User: The target is a TfoX N-terminal domain-containing protein from Nocardioidaceae: MAYDVELADRIRDVLETTDDLDVPSEVVEKQMFGGLGFLVGGHMAVAAGSRGDLMVRVDPDRAPELLALAHVEPMVMSGRPAEGWLRVAAEGCLEVDDLRRWVEVGLERVRQLPPKPGKG

The starting nanobody, numbered sequentially, is: QVQLVESGGGSVQAGGSLRLSCAASGQPFVQYNYGWFRQAPGKEREGVAALERITRRTYYADSVKGRFTVSLDNAKNTVYLQMNSLKPEDTALYYCAAVTIGRFKKLSPSKYSYWGQGTQVTVSA

Predicted structure:
């Protein structure tokens, strides 16, 4: 499996019950190498990894604080850290409240991103 | 064990401002969520303000919303409560409290595991 199917189901449940979605927009799922991305308004907020790990989009200014937490590490893409992304190990997402908090972080970050350019 | 020491309490006239500080030590500051609580004589201890570290969400009792602001300074291992437009009803012993990230339940005092000794705030008419 390219991603953890049970984690993906759990993310769908959190997204359906999260009160802080500003727009009742369709959540688009995009299978990618090594995971399943969840996009809101064209921006990926989180992704389910293959080993129960969660990839979370974050404000880069917050990364040093969040990296000090247990089970949190830099997300590495193409051999280098991906700015504005963290990897949360499965142990950090076991409880529903833990998963919800991280999904909310990703959603809040996406709300802060500038609108996609109209010129494509 | 995390140890918490409040400071910044005192007496002030209604309409005034105070800033409470809570210095944390003994355990890594970033591994806890923090809240402010208060207890007036003859009343139950109540939640005043809390900040959930991971989400940066803040929670306030209705009676202080818009007047009080909770914040963190990670470099100083300190939690603050900025109290503006103080009222006599805000007179109480104010406590700082800590709870592990996974056990955070907003303003519920029974969920917080570590407590300071409190600092008195007295607001005169």
């Amino acid at each position: 499996m390219a991603y953890d199917v049970e984690l993906a189901d759990r993310i769908r449940d959190v997204l359906e019950t999260t009160d802080d979605l500003d727009v009742p927009s369709e959540v688009v799922e995009k299978q990618m190498f090594g995971g399943l991305g969840f996009l809101v308004g064209g921006h990926m907020a989180v992704a389910a990894g293959s080993r129960g790990d969660l990839m979370v989009r974050v404000d880069p200014d917050r990364a040093p604080e969040l990296l000090a937490l247990a089970h949190v590490e830099p997300m590495v893409m193409s051999g280098r850290p991906a700015e504005g992304w963290l990897r949360v190990a499965a142990e950090g997402c076991l409880e529903v409240d833990d998963l919800r908090r991280w999904v909310e972080v990703g959603l809040e970050r996406v709300r802060q991103l500038p609108p996609k350019p109209g010129k494509g | 064990q995390v140890q918490l020491v409040e400071s910044g309490g005192g007496s002030v006239q209604a309409g005034g401002s105070l800033r409470l500080s809570c210095a944390a030590s003994g355990q890594p500051f970033v591994q806890y969520n923090y809240g402010w609580f208060r207890q007036a004589p003859g009343k139950e201890r109540e939640g005043v303000a809390a900040l959930e570290r991971i989400t940066r969400r803040t929670y306030y009792a209705d009676s202080v919303k818009g007047r009080f602001t909770v914040s963190l300074d990670n470099a100083k291992n300190t939690v603050y409560l900025q109290m503006n437009s103080l009222k006599p009803e805000d007179t109480a012993l104010y406590y700082c409290a800590a709870v592990t990230i996974g056990r955070f339940k907003k303003l519920s005092p029974s969920k917080y595991s570590y407590w300071g000794q409190g600092t008195q705030v007295t607001v005169s008419a």

Model: Nothing here is measured; all structures and effects on binding are computed predictions.

User: The first candidate is S113D, at a CDR3 serine with no steady target contact. Is it a weaker or stronger partner?

Model: Stronger, the predictions suggest, so it becomes the working design. Asp113 makes no steady contact either. Binder Ile101 now rests against target Leu69, and binder Arg57 nears the like-charged target Arg100, but neither clearly explains the gain.

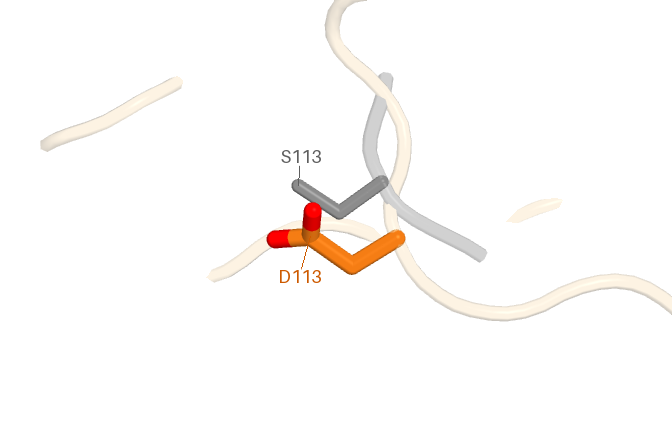
S113D, with the old side chain gray and the new orange; target residues, blue in close-ups, are too distant to appear. Each close-up shows one of several predicted models, with close polar atoms joined by dashes; the discussion ignores those that don't recur across predictions.

User: In CDR2, Ile54 touches target Leu69, Arg101 and Trp102, and its backbone hydrogen-bonds to target Arg62, which binder Arg56 lies against. CDR3's Phe104 grazes target Arg101. Is I54F/R56Q/F104T a downgrade?

Model: Yes, a large predicted downgrade. No reliable pose emerges, so the new contacts are unknown.

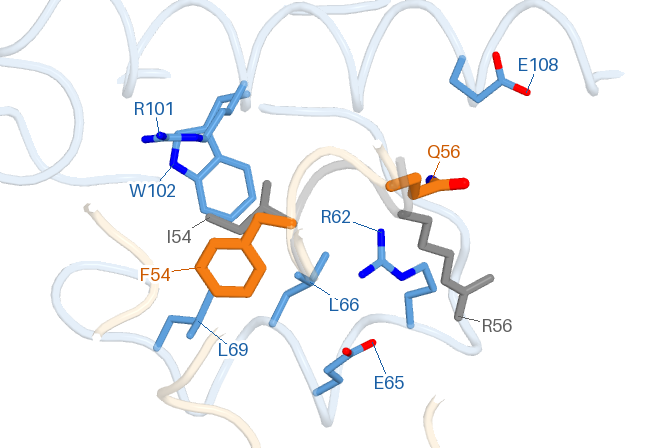
I54F/R56Q laid onto the earlier pose, near target Arg62, Leu69 and Trp102.

User: Binder Glu52 and Arg53 form salt bridges with target Arg101 and Glu65, respectively. Does E52F/R53F/I54V, which also replaces Ile54, strengthen or weaken the complex?

Model: It greatly weakens the modelled complex, leaving the binder's placement uncertain. Removing two charge pairs is a plausible cause.

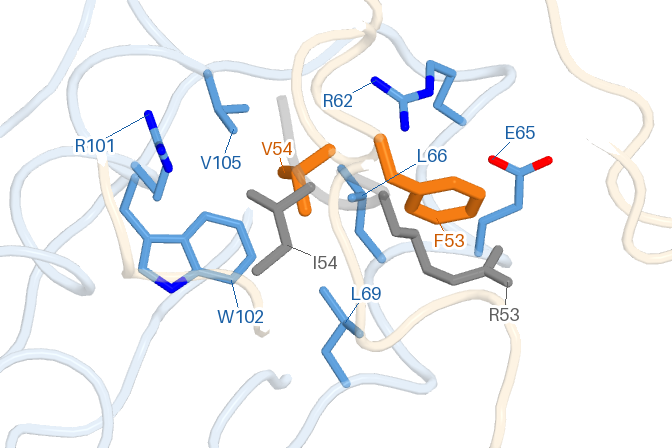
R53F/I54V near target Arg62, Glu65 and Trp102.

User: In CDR3, Ile101 touches target Leu69, Lys105 brushes target Asp97, and Thr100 and Lys111 lack steady contacts. What would you expect T100S/I101F/K105T/K111G to do to binding?

Model: Probably strengthen it, and all four edits join the working design. Phe101 covers target Leu69 and Ala70, while the other three make no lasting contact. Binder Arg56 gains a salt bridge to target Glu65, and binder Arg57 no longer sits near target Arg100. The ring may bury more nonpolar surface, though its share is not isolated here.

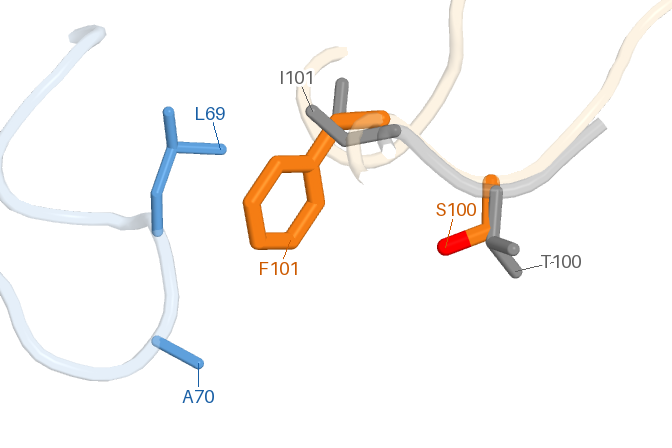
T100S/I101F with target Leu69 and Ala70.

User: In CDR1, Val30 skims target Glu65, Ala68 and Leu69, and Gln31 hydrogen-bonds to that alanine's backbone. Is V30N/Q31W/I54M, which also changes the isoleucine against target Trp102, a weaker or stronger partner?

Model: Much weaker, by prediction, and without a trustworthy pose. Losing the glutamine's hydrogen bond or the isoleucine's fit could each contribute.

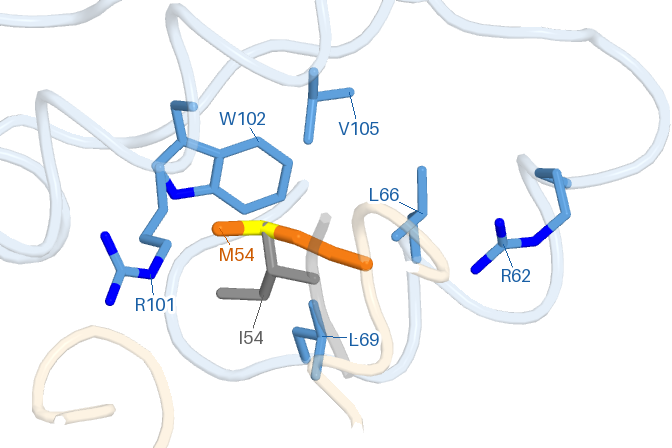
I54M near target Leu66, Leu69 and Trp102.

User: Binder Phe101 covers target Leu69 and Ala70. Binder Gly102 and Arg103 graze target Arg101, the glycine also target Asp98. Should F101R/G102R/R103V count as a downgrade?

Model: Yes, a steep one in the predictions. Binder Arg101 keeps only Leu69, Arg102 pairs with target Asp98, and Val103 has no steady partner. The new salt bridge apparently cannot offset losing the ring, the glycine's flexibility or Arg103.

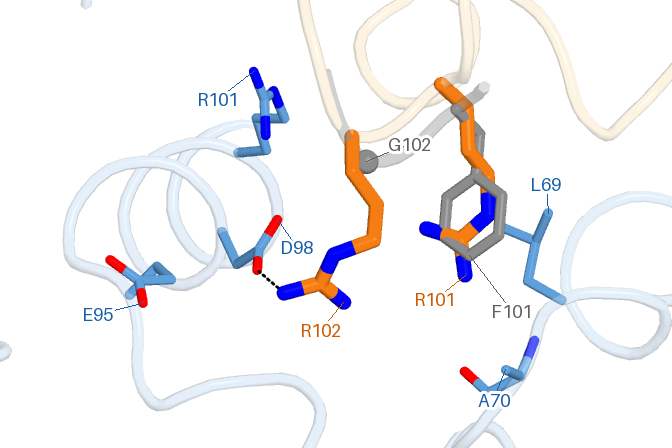
F101R/G102R near target Leu69, Ala70 and Asp98.

User: CDR2's Thr55 sits against target Arg101 and Glu104. Does T55S strengthen or weaken the complex?

Model: It weakens the predicted complex. Ser55 keeps only Glu104, and binder Glu52 now lies near that same acid. Losing a methyl group may loosen packing in this design and allow some repulsion.

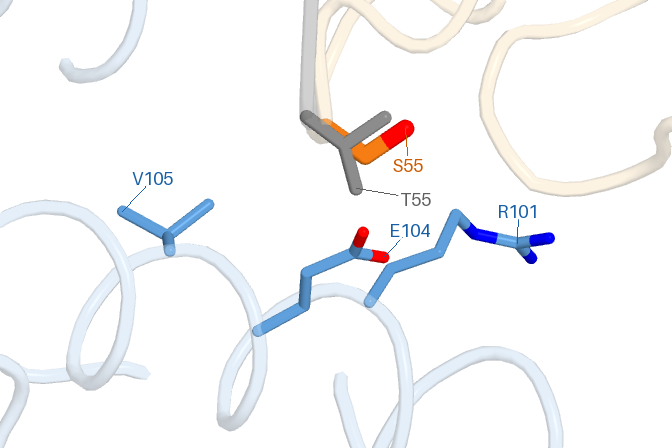
T55S with target Arg101, Glu104 and Val105.

User: Asn33 in CDR1 and Ser108 and Pro109 in CDR3 have no stable target contacts. What should N33S/S108D/P109V do to binding, if anything?

Model: It is expected to strengthen it, making this the working design. The new residues also lack steady contacts, and binder Ile54 loses its packing against target Leu69, so the contacts leave the gain unexplained.

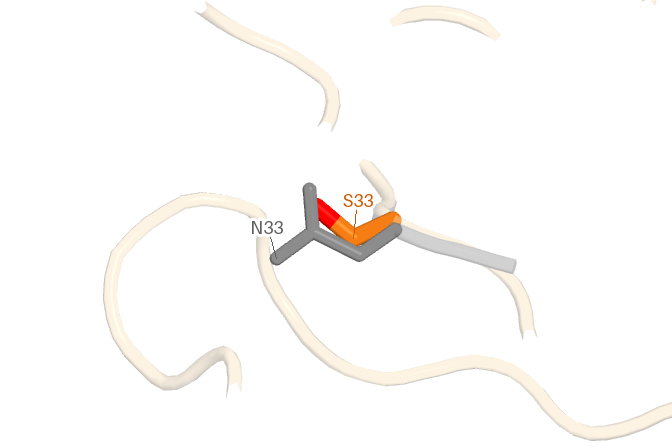
N33S, with no target residue close enough to draw.

User: CDR3's Arg103 now has no consistent target contact. Is the R103K candidate a weaker or stronger partner?

Model: Apparently neither, as modelled, so Arg103 stays. Lysine keeps the charge and likewise finds no partner, which may be why little changes.

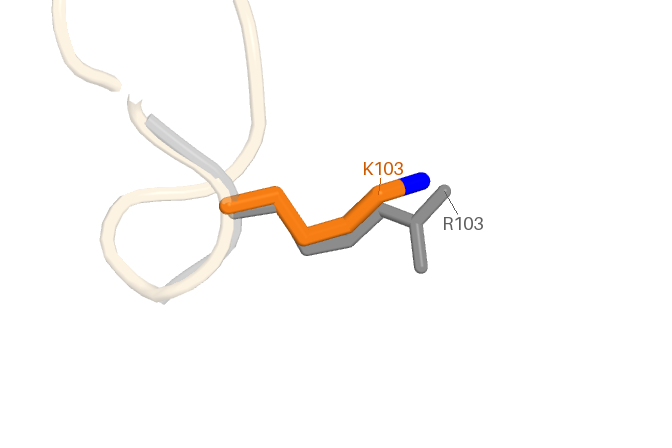
R103K, with no target residue in range.

User: Binder Thr55 still lies against target Arg101 and Glu104. Is T55S a downgrade from the current working design?

Model: No, essentially a lateral move in the predictions, and Thr55 stays. Ser55 only brushes target Arg62, Arg101, Glu104 and Val105. The methyl group's value may depend on the surrounding sequence, though the contacts do not show why.

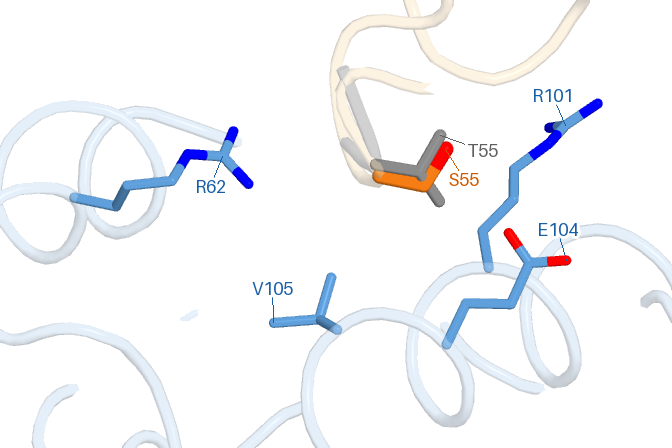
T55S with target Arg62, Arg101, Glu104 and Val105.

User: Binder Phe101 spans Leu69 and Ala70 in a target loop. Does reverting it with F101I strengthen or weaken the complex?

Model: It weakens the computed complex. Ile101 reaches only Leu69, which also trades its contact with binder Arg53 for one with Ile54. This single edit supports the ring's value, probably because its broad face covers both loop residues.

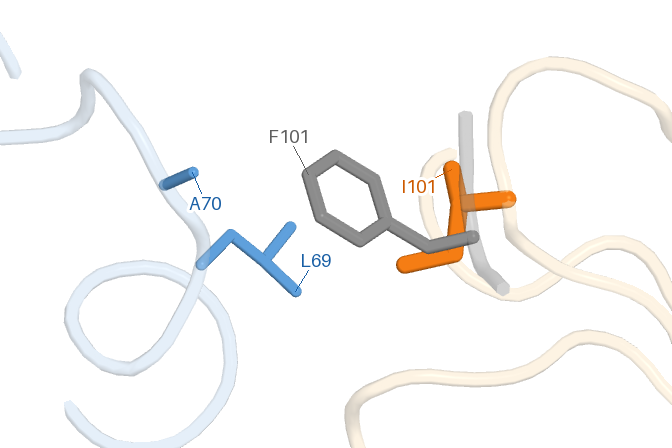
F101I with target Leu69 and Ala70.

User: Binder Arg53 and Arg56 contact target Arg62 and pair with Glu65. Binder Arg57 pairs with target Glu104, and binder Gly102 skims target Asp98 and Arg101. What would you expect from R53Q/R56Y/R57S/G102I?

Model: Probably weaker binding, with a shifted predicted pose. Gln53 and Tyr56 hydrogen-bond to target Arg62, Ser57 grazes target Glu108 and Gln112, and Ile102 presses against target Asp98, Arg101 and Trp102. These gains seem not to repay the loss of three salt bridges and binder Thr55's packing.

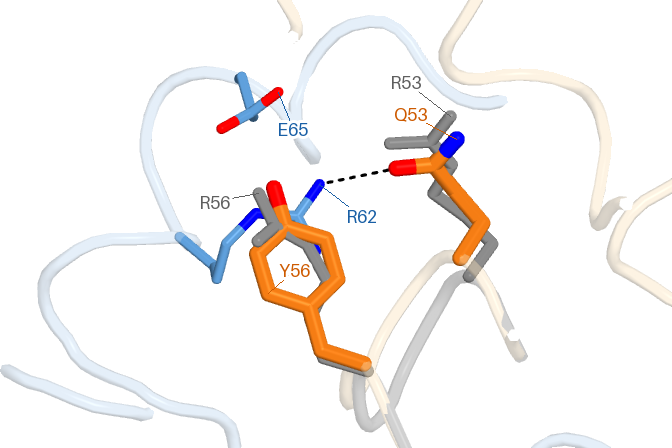
R53Q/R56Y near target Arg62 and Glu65, with the old binder laid onto the new pose.

User: T55V replaces the threonine lying against target Arg101 and Glu104. Is this candidate a weaker or stronger partner?

Model: Weaker, it appears from the predictions. Val55 keeps both contacts, and binder Arg57 even gains a salt bridge to target Glu108. Valine has threonine's shape without its hydroxyl, so polarity may matter between these charged residues.

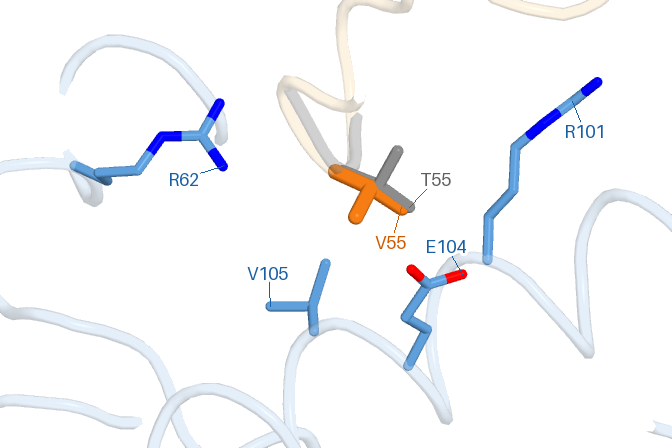
T55V near target Arg101 and Glu104.

User: Binder Ser33 has no steady contact, Arg53 engages target Arg62, Glu65 and Leu69, and binder Phe101 covers target Leu69 and Ala70. Is S33N/R53Q/F101I a downgrade?

Model: Yes, a large predicted one. Gln53 retains only the backbone hydrogen bond to target Arg62, and Ile101 misses target Ala70. The drop exceeds that of F101I alone, plausibly through the lost Glu65 salt bridge, although S33N may contribute.

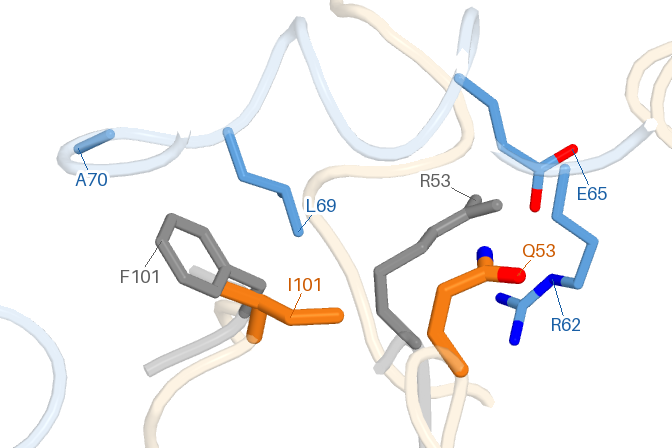
R53Q/F101I with target Arg62, Glu65, Leu69 and Ala70.

User: Binder Ile54 rests on target Arg101 and Trp102, and binder Thr55 on target Arg101 and Glu104. CDR3's Gly102 grazes target Asp98 and Arg101. Does I54V/T55E/G102N strengthen or weaken the complex?

Model: It sharply weakens it, as modelled. Val54 loses target Arg101, while Glu55 and Asn102 make only glancing contacts. Reduced packing and an added acid near target Glu104 may both hurt.

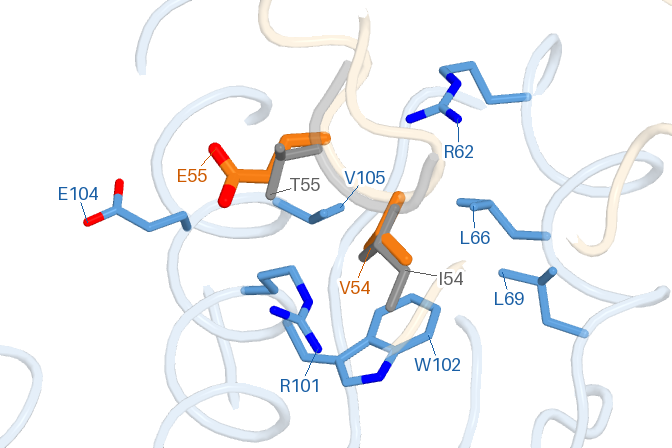
I54V/T55E near target Arg101, Trp102 and Glu104.

User: F101K replaces the ring over target Leu69 and Ala70. What would you expect it to do to binding?

Model: Probably weaken it greatly, according to the predictions. Lys101 touches only Leu69, and binder Arg53 loses its contact with that leucine. A flexible, charged chain seems poorly suited to this nonpolar patch.

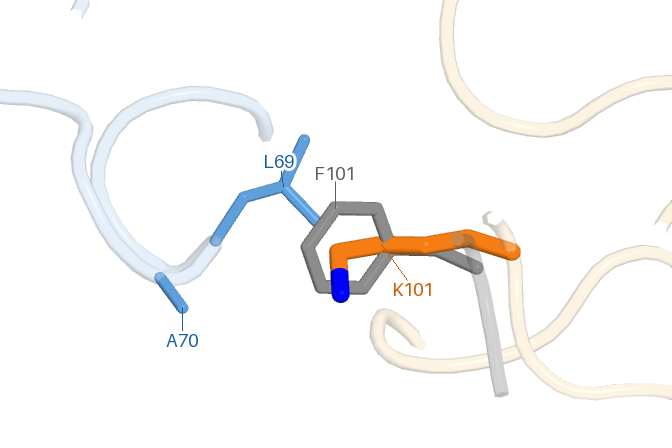
F101K with target Leu69 and Ala70.

User: Which design is best overall, and what does this target want from a binder?

Model: The best carries N33S/T100S/I101F/K105T/S108D/P109V/K111G/S113D. It is predicted to bind far better than the start, with a confidently modelled interface.

Its sequence is: QVQLVESGGGSVQAGGSLRLSCAASGQPFVQYSYGWFRQAPGKEREGVAALERITRRTYYADSVKGRFTVSLDNAKNTVYLQMNSLKPEDTALYYCAAVSFGRFTKLDVSGYDYWGQGTQVTVSA

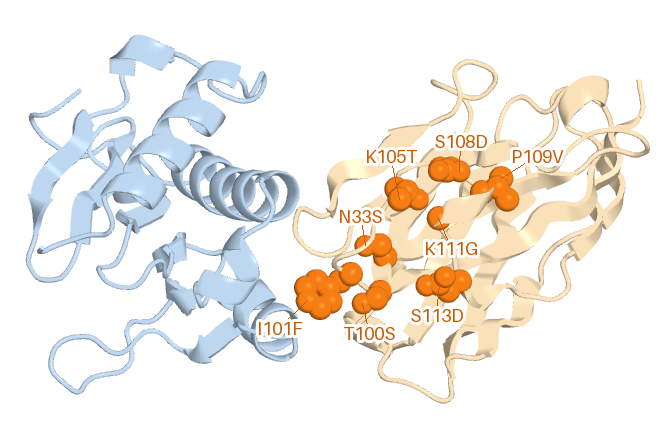
The final complex, with the target pale blue, the binder pale orange and side chains that differ from the start as orange spheres.

The predictions favor a CDR2 that complements the charges on the target's helices: Glu52 for target Arg101, binder Arg53 and Arg56 for target Glu65, and binder Arg57 for target Glu104. They also favor hydrophobic Ile54 against target Arg101 and Trp102, though all these binder positions are edited only in groups. Around them, binder Val30 and framework Asn74 contact target Glu65, and binder Gln31 hydrogen-bonds to the backbone of target Ala68.

Single edits give the clearest preferences: an aromatic phenylalanine at binder position 101 over target Leu69 and Ala70, and a small hydroxyl-bearing residue at 55, with threonine safer than serine. Edits outside the contact surface can also help, for unclear reasons. The predictions disfavor positive charge at binder position 101, valine at 55, and combinations that replace Ile54 or strip away CDR2's salt bridges.